Researcher: A tryptophan on a strand of the target, a KTSC domain-containing protein from unclassified Caudoviricetes, meets both chains of our antibody Fv.

The target: MALPGEMLKVTFPAKIYIASTMYEFSVELDYTFWEDGSYTTFQVRMLVPGWPESVFPLQFKESLLKDQNFKSQMTKHIQKVRHYELNGG

The starting design: VH: EVQLQQSGPELVKPGASVKMSCKASGYTFTDYFIHWVKQKPGQGLEWIGFILPKNNEAKYNEKFKGKATLTSDKSSSTAYMELSSLTSKDSAVYYCARAKLNSQILDYWGQGTTLTVSS VL: DVLMTQTPLSLPVSLGDQASISCRSSQSLLYRKGYNLLEWYLQKPGQSPKLLIYKASNRFSGVPDRFSGSGSGTDFTLKISRVEAEDLGVYYCFQTLYSNLTFGGGTKLEIK

Predicted structure:
């Protein structure tokens, strides 16, 4: 069972808009969670088969972590993983 | 030998900024959080924030947002804290400390950097 | 923010005495009925703080067994069974369950 303050990973499919086109990428997120319901994000990695992760510039990943649509997706998937663990996984 | 070697004492005027360092050795720098802690003369400890050098991302105590900026340099295994718009209330000893990535347990501390802000 | 209140502020002892230091939190530090995310640190005179106890009751490596931590939820105690000169200094509790991490105000263990 993961504890608050522990650095964790979650992988989920994310819908991301680039130049008004929607793409669905698998992403891996480094994060930690806290008892007050907040979480701290450290990094996002783009997992696209056949493409090295280095294809995505750091500035793109930083802007993604600030994007409200992406934040909503992160919150949903973190809550799902936490809910599973709380119900005896 | 694990070491967190902090930069030397600083004497600065109000309104200035200061950047202090915390150089790590004897362990893999990117496998640990680095925390920063404030201690005013004769007073207790106050948590400022932490940085994850692996990702160079920081989390702050809300009280220190806008006051402190945490950065790190993986190539030199050094964490930094910059304090801006200094006042006499910033006079303190500042510590760095490390924590494993699976916890926030501060298992080793630097020796402290004394900051004096005087007019 | 979680308020961490330590008592007493100062604890005068004779060498060989038992000492007991209290930390009370404004919010429960018990995560999921299993883990209290509370730590104890000792800062000896002129030195940096050092870790003694983590998760309320676990002694860190190299810490003598005369130190013991106990408690759960909002009330925690650090006990020293026989105080030695090297135990003198200021003891701090620290919580890591809530996102604004907070220290207690400290308890000074001193001779008298």
């Amino acid at each position: 069972m993961a504890l608050p303050g522990e650095m964790l990973k979650v992988t989920f499919p994310a819908k991301i808009y680039i130049a008004s086109t929607m793409y669905e990428f698998s992403v891996e997120l480094d994060y930690t969670f806290w008892e007050d319901g907040s979480y701290t994000t450290f990094q996002v990695r783009m997992l696209v088969p056949g493409w090295p992760e280095s294809v995505f510039p750091l500035q793109f990943k930083e802007s993604l972590l600030k994007d409200q649509n992406f934040k909503s997706q992160m919150t949903k998937h973190i809550q799902k993983v936490r809910h599973y663990e709380l119900n005896g996984g | 030998e694990v070491q967190l070697q902090q930069s030397g004492p600083e004497l600065v005027k109000p309104g200035a900024s200061v950047k202090m360092s915390c150089k790590a050795s004897g362990y893999t720098f990117t496998d640990y959080f680095i925390h920063w802690v404030k201690q005013k003369p004769g007073q207790g400890l106050e948590w400022i924030g932490f940085i994850l050098p692996k990702n160079n991302e920081a989390k702050y105590n809300e009280k220190f947002k806008g006051k402190a900026t945490l950065t790190s340099d993986k190539s030199s295994s050094t964490a930094y804290m910059e304090l801006s718009s200094l006042t006499s209330k910033d006079s303190a000893v500042y510590y760095c400390a490390r924590a494993k990535l699976n916890s926030q347990i501060l298992d080793y501390w630097g020796q402290g950097t004394t900051l004096t802000v005087s007019s | 923010d979680v308020l961490m209140t330590q008592t007493p502020l100062s604890l005068p002892v004779s060498l060989g005495d038992q000492a007991s230091i209290s930390c009370r939190s404004s919010q429960s530090l018990l995560y999921r009925k299993g883990y209290n995310l509370l730590e104890w640190y000792l800062q000896k005179p002129g030195q940096s703080p050092k870790l003694l106890i983590y998760k309320a009751s676990n002694r860190f490596s190299g810490v003598p067994d005369r130190f013991s931590g106990s408690g759960s939820g909002t009330d925690f105690t650090l006990k020293i069974s026989r105080v030695e000169a090297e135990d003198l200094g200021v003891y701090y509790c620290f919580q890591t369950l809530y996102s604004n991490l907070t220290f207690g105000g400290g308890t000074k263990l001193e001779i008298k």

How should I read the effects of substitutions?

Modeller: Every structure and effect is computed, from a model's assessment of the interface, and nothing is measured. Numbering is sequential along each chain. That tryptophan is target W34. The heavy chain also covers target F42, while the light chain meets the target's N-terminal loop and its E35 and D36. Each variant is made from the running best and compared with it.

Researcher: Light L97, in CDR-L3, rests against target P4 and E35, with a backbone hydrogen bond to E35. Does light L97N weaken or strengthen the predicted association?

Modeller: It weakens it. Asparagine keeps the backbone bond and the E35 contact but loses P4. A polar amide probably suits the proline ring less well than leucine does.

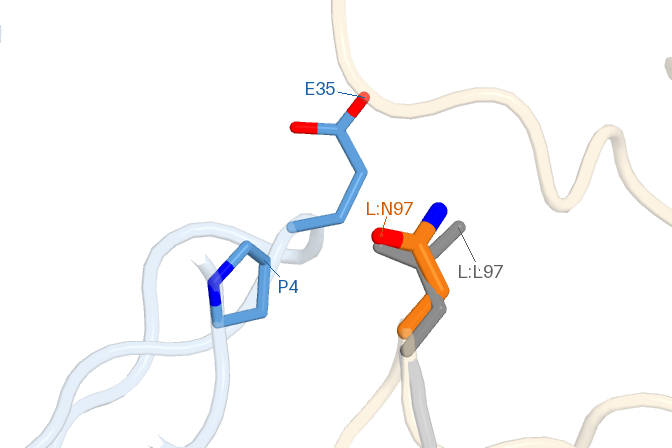
Light L97N beside target P4 and E35, with the old side chain gray, the new one orange and target residues blue. In every panel, a dashed line is a polar contact in that particular model; the text follows the consensus of the predictions, so the two can differ.

Researcher: Light Y31, in CDR-L1, lies against target M1, L3, P4, F33 and E35. What does light Y31L do to predicted binding?

Modeller: It weakens it sharply, and the model cannot place the binder reliably. Leucine is probably too short to span what the tyrosine covers.

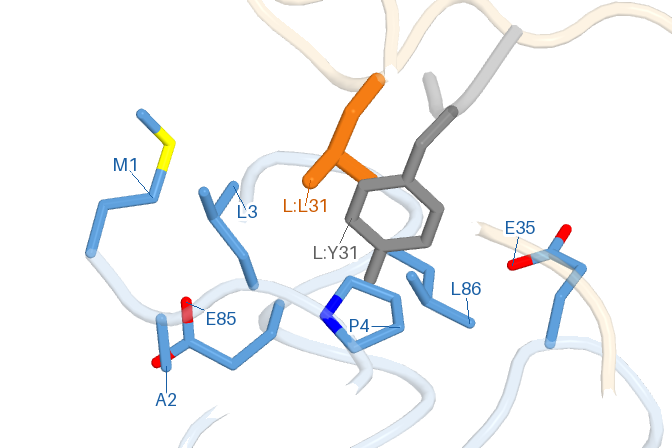
Light Y31L with target M1, A2, L3, P4, E35, E85 and L86.

Researcher: Light Y98, in CDR-L3, leans on target E35 and D36. Is light Y98H expected to bind less well than the running best?

Modeller: Yes, far less well. The pose becomes uncertain, so I can only infer that histidine's smaller, more polar ring is a poor replacement surface.

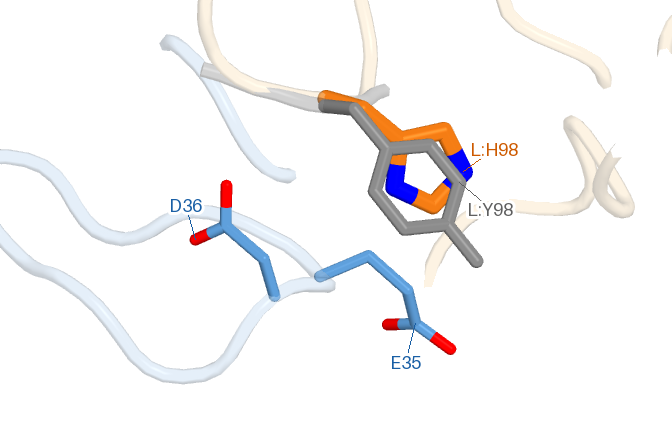
Light Y98H laid onto the earlier design's pose, with target E35 and D36.

Researcher: Heavy F50, in CDR-H2, contacts target W34 and F42. Does heavy F50Y weaken or strengthen the modelled association?

Modeller: It weakens it greatly, leaving no dependable pose. The only addition is a hydroxyl, which may lack room or a hydrogen-bond partner in this aromatic cluster.

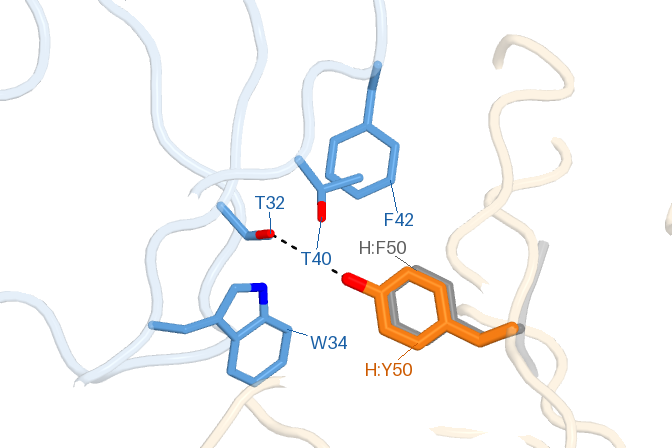
Heavy F50Y with target T32, W34, T40 and F42.

Researcher: Back to light Y98, against target E35 and D36. What does light Y98F do?

Modeller: Nothing notable; predicted binding holds steady, and the running best keeps tyrosine. Phenylalanine makes the same contacts, suggesting that the six-membered ring matters and the hydroxyl is dispensable.

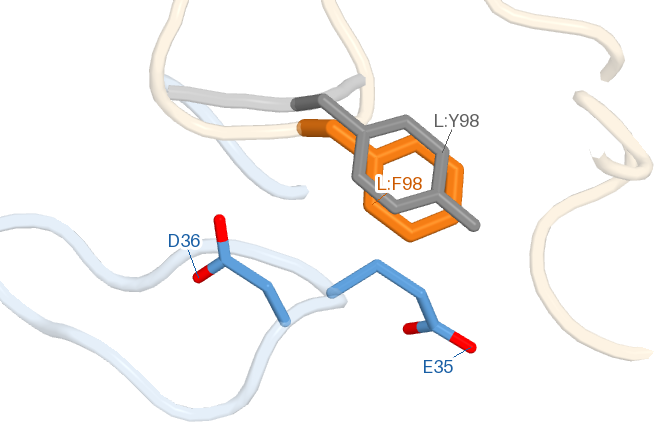
Light Y98F with target E35 and D36.

Researcher: Light S99, in CDR-L3, touches target W34 and hydrogen-bonds to D36 through both backbone and side chain. Is light S99L predicted to bind less well than the running best?

Modeller: Yes, much less well, with no trustworthy placement. Leucine cannot make the side-chain bond, and its bulk probably crowds this spot.

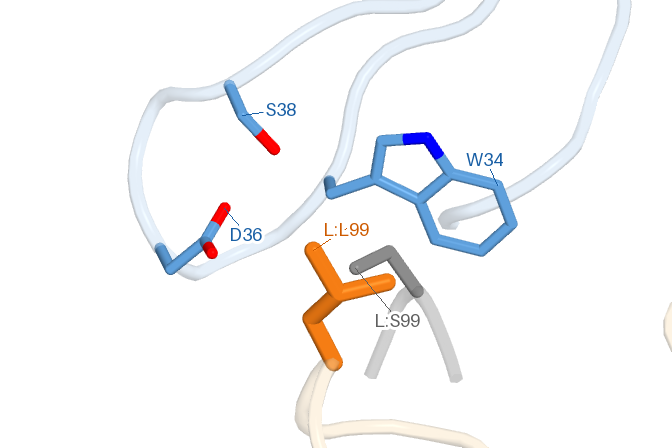
Light S99L with target W34, D36 and S38.

Researcher: Heavy S103, in CDR-H3, only grazes target G5 and E6. Does heavy S103Q weaken or strengthen the computed association?

Modeller: It weakens it. Glutamine finds no consistent target contact. Elsewhere, heavy N55 loses target Q43, and heavy K54 no longer sits near the like-charged target K9. A larger residue may shift how the heavy chain sits.

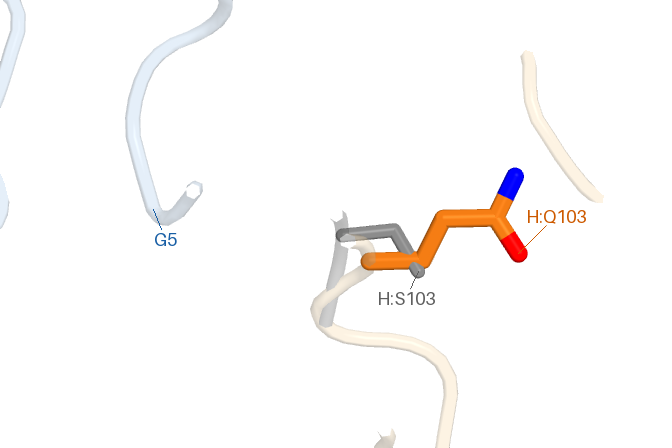
Heavy S103Q with target G5.

Researcher: What does light S99G do, given that serine's contact with target W34 and its bonds to D36?

Modeller: It weakens predicted binding, though less than leucine does. Glycine merely brushes both residues, and the hydrogen bonds are gone. Being small seems insufficient: the hydroxyl probably helps hold the loop against D36.

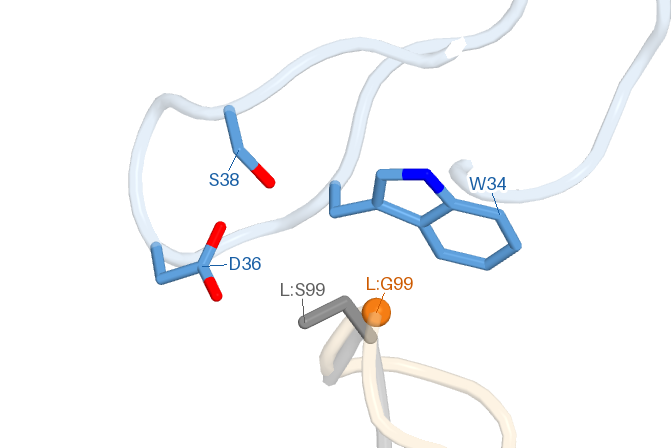
Light S99G with target W34, D36 and S38.

Researcher: Light Y98K puts a positive charge where the ring meets target E35 and D36. Is it expected to bind less well than the running best?

Modeller: Yes, far less well, and the model settles on no clear pose. Opposite charge apparently cannot replace the broad ring that tyrosine and phenylalanine share.

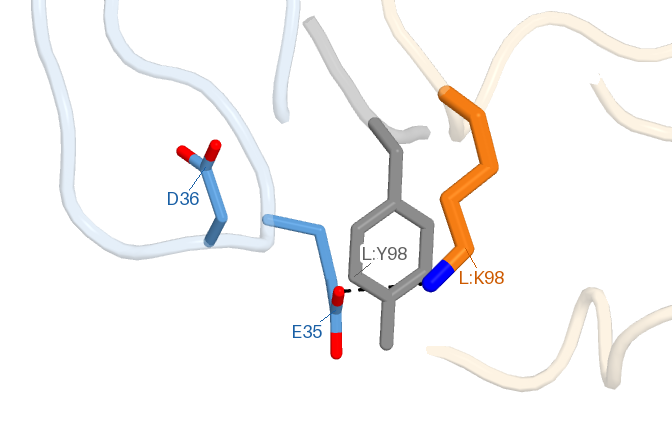
Light Y98K with target E35 and D36.

Researcher: Heavy L52, in CDR-H2, contacts target F42, and light Y31 spans target M1, L3, P4, F33 and E35. Does heavy L52F/light Y31I weaken or strengthen the predicted association?

Modeller: It weakens it severely, and the placement is unreliable. Isoleucine may fall short as leucine does at light 31, but the pair cannot tell us what heavy L52F does alone.

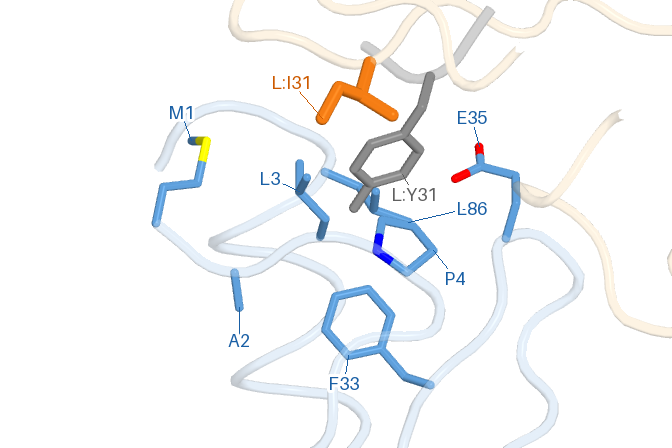
Light Y31I with target M1, A2, L3, P4, F33, E35 and L86.

Researcher: Light S99R offers a positive charge in place of the serine that touches target W34 and bonds to D36. What does it do to modelled binding?

Modeller: It weakens it greatly, and no credible pose emerges. Arginine could in principle pair with aspartate, but like leucine it is probably too large here.

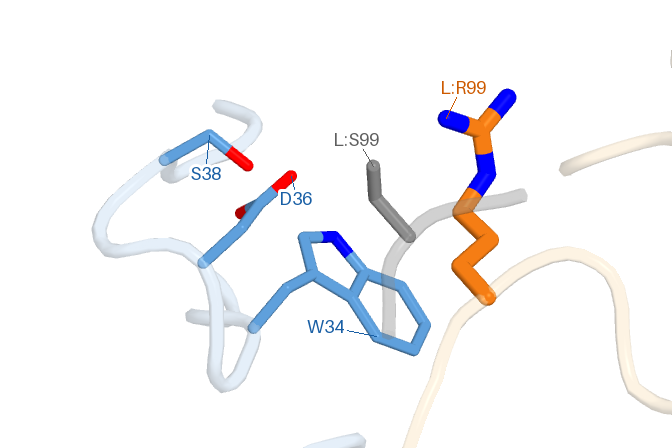
Light S99R with target W34, D36 and S38.

Researcher: Light Y31R replaces the ring lying against target M1, L3, P4, F33 and E35. Is it predicted to bind less well than the running best?

Modeller: Yes, though the drop is smaller than with leucine. Arginine keeps target L3 and P4 and hydrogen-bonds to the A2 backbone, but loses the rest and approaches the like-charged target R82. Heavy N55 and N102 also lose target Q43 and E6, respectively. Length seems to replace only part of what the ring provides.

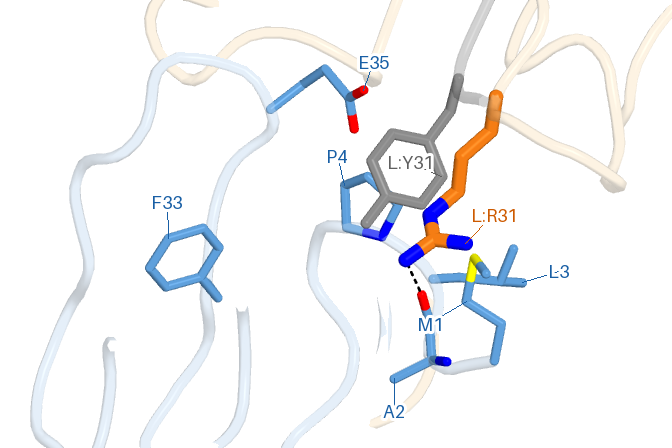
Light Y31R with target M1, A2, L3, P4, F33 and E35.

Researcher: Light K55, in CDR-L2, just brushes target L3. Does light K55R weaken or strengthen the computed association?

Modeller: It strengthens it, and this variant becomes the running best. Arginine keeps the charge and touches L3 just as lightly, so the contacts do not explain the gain.

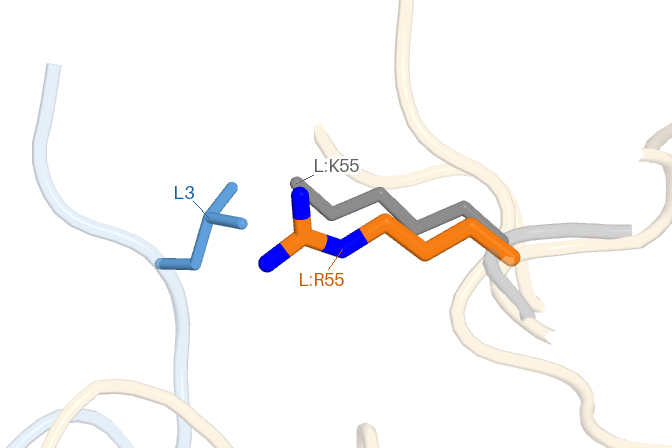
Light K55R with target L3.

Researcher: With light R55 in place, light Y31 contacts target L3, P4 and F33. What does light Y31L do in this background?

Modeller: It again weakens predicted binding sharply and leaves the pose in doubt. The apparent need for the ring persists.

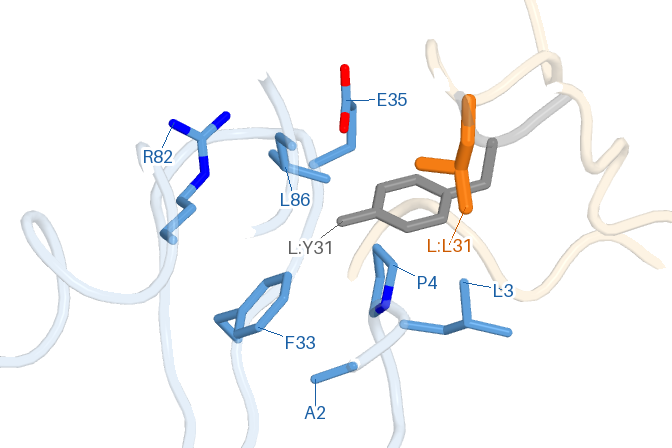
Light Y31L with target A2, L3, P4, F33, E35, R82 and L86.

Researcher: Heavy N102, in CDR-H3, touches target E6, and light R32, in CDR-L1, lies against target M1 and L86. Is heavy N102T/light R32Y expected to bind less well than the running best?

Modeller: No, it is predicted to bind better, and both substitutions carry forward. Threonine keeps E6. Tyrosine keeps M1 and L86 and adds a hydrogen bond to the L86 backbone. A ring may suit those hydrophobic neighbours, but neither substitution can be credited separately.

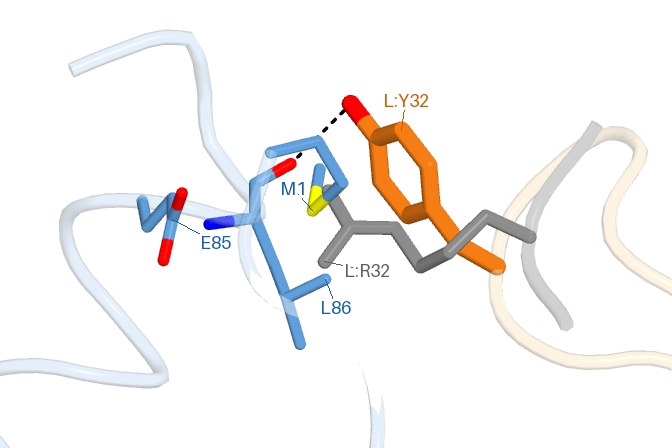
Light R32Y with target M1, E85 and L86.

Researcher: Heavy S103 still only skims target G5 and E6. Does heavy S103F weaken or strengthen the predicted association?

Modeller: It weakens it greatly. Phenylalanine makes no lasting target contact. Heavy T102 loses target E6, although heavy N55 gains a hydrogen bond to the target F42 backbone. As with glutamine, extra bulk may disturb the loop while gaining no surface.

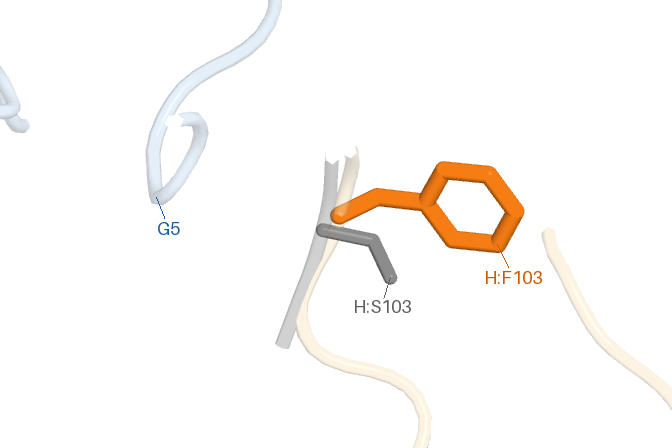
Heavy S103F with target G5.

Researcher: Heavy N55, in CDR-H2, sits against target F42 and Q43. What does heavy N55Y do to modelled binding?

Modeller: It strengthens it, giving a new running best. Tyrosine keeps both contacts and reaches target D30, touching it and forming a hydrogen bond. That reach probably explains the gain. Heavy K54 also leaves the vicinity of target K9, which may ease repulsion, while heavy T102 loses target E6.

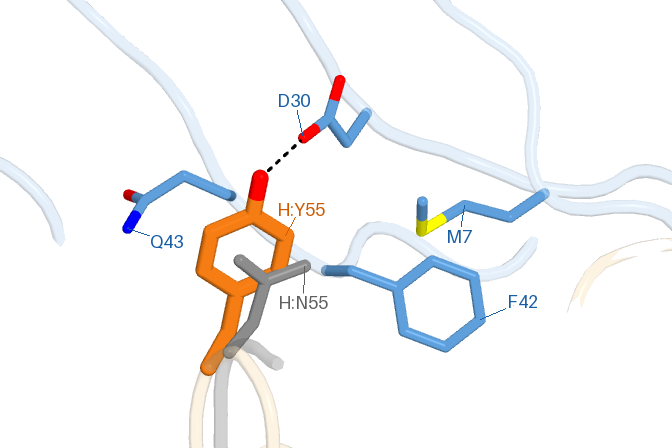
Heavy N55Y with target M7, D30, F42 and Q43.

Researcher: Light L37, in CDR-L1, rests on target P4. Is light L37R predicted to bind less well than the running best?

Modeller: Yes, far less well, so leucine stays. Arginine hydrogen-bonds to the P4 backbone but no longer packs against the proline. The bond seems poor compensation for trading hydrophobic contact for a charge.

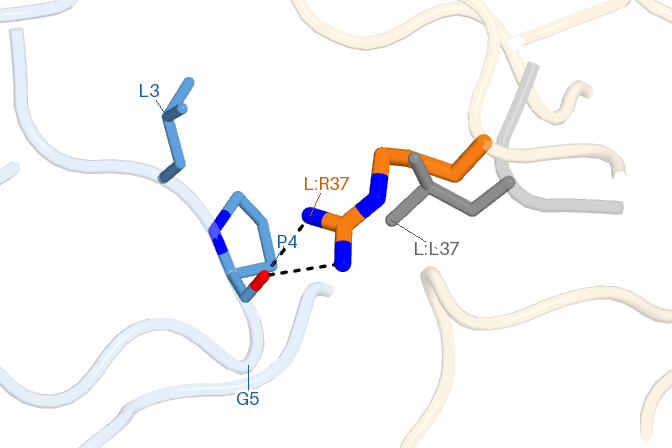
Light L37R with target L3, P4 and G5.

Researcher: Which design is best overall?

Modeller: The one carrying heavy N55Y/N102T and light R32Y/K55R. It is predicted to bind far better than the start, with a confidently modelled interface.

Its sequences: VH: EVQLQQSGPELVKPGASVKMSCKASGYTFTDYFIHWVKQKPGQGLEWIGFILPKYNEAKYNEKFKGKATLTSDKSSSTAYMELSSLTSKDSAVYYCARAKLTSQILDYWGQGTTLTVSS VL: DVLMTQTPLSLPVSLGDQASISCRSSQSLLYYKGYNLLEWYLQKPGQSPKLLIYRASNRFSGVPDRFSGSGSGTDFTLKISRVEAEDLGVYYCFQTLYSNLTFGGGTKLEIK

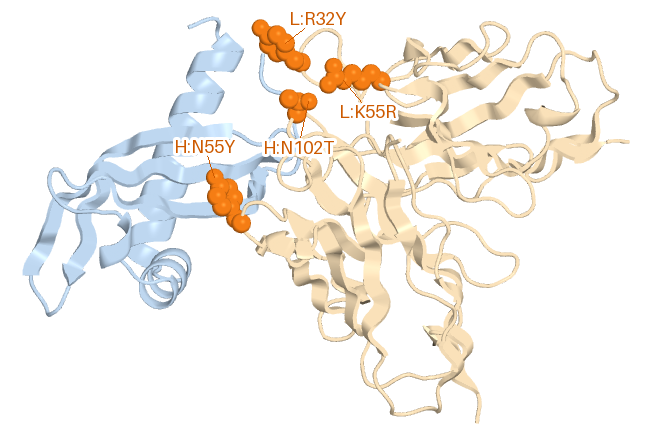
The final complex, with the target pale blue, the binder pale orange and side chains that differ from the start as orange spheres.

Researcher: So what does this target want from a binder?

Modeller: The predictions favor hydrophobic cover for target W34 and F42, with phenylalanine at heavy 50 touching both and heavy F33 and L52 beside F42. Tyrosine at heavy 55 extends that patch to target D30. Heavy L101 and Q104 hydrogen-bond to the target's backbone at M7 and G5, though neither is varied here.

On the light chain, they favor leucines at 37 and 97 against target P4, and tyrosine at 31, which in the final model also hydrogen-bonds to target R82. Target E35 and D36 suit tyrosine or phenylalanine at light 98 and a small hydrogen-bonding serine at light 99. Light R55 is favored for unclear reasons, and light Y32 and heavy T102 are supported only as a pair.

They disfavor a hydroxyl at heavy 50, bulk at heavy 103 or light 99, polar replacements for the leucines on target P4, and giving up the six-membered rings at light 31 and 98. Even beside the acidic target E35 and D36, the predictions favor close fit over added positive charge.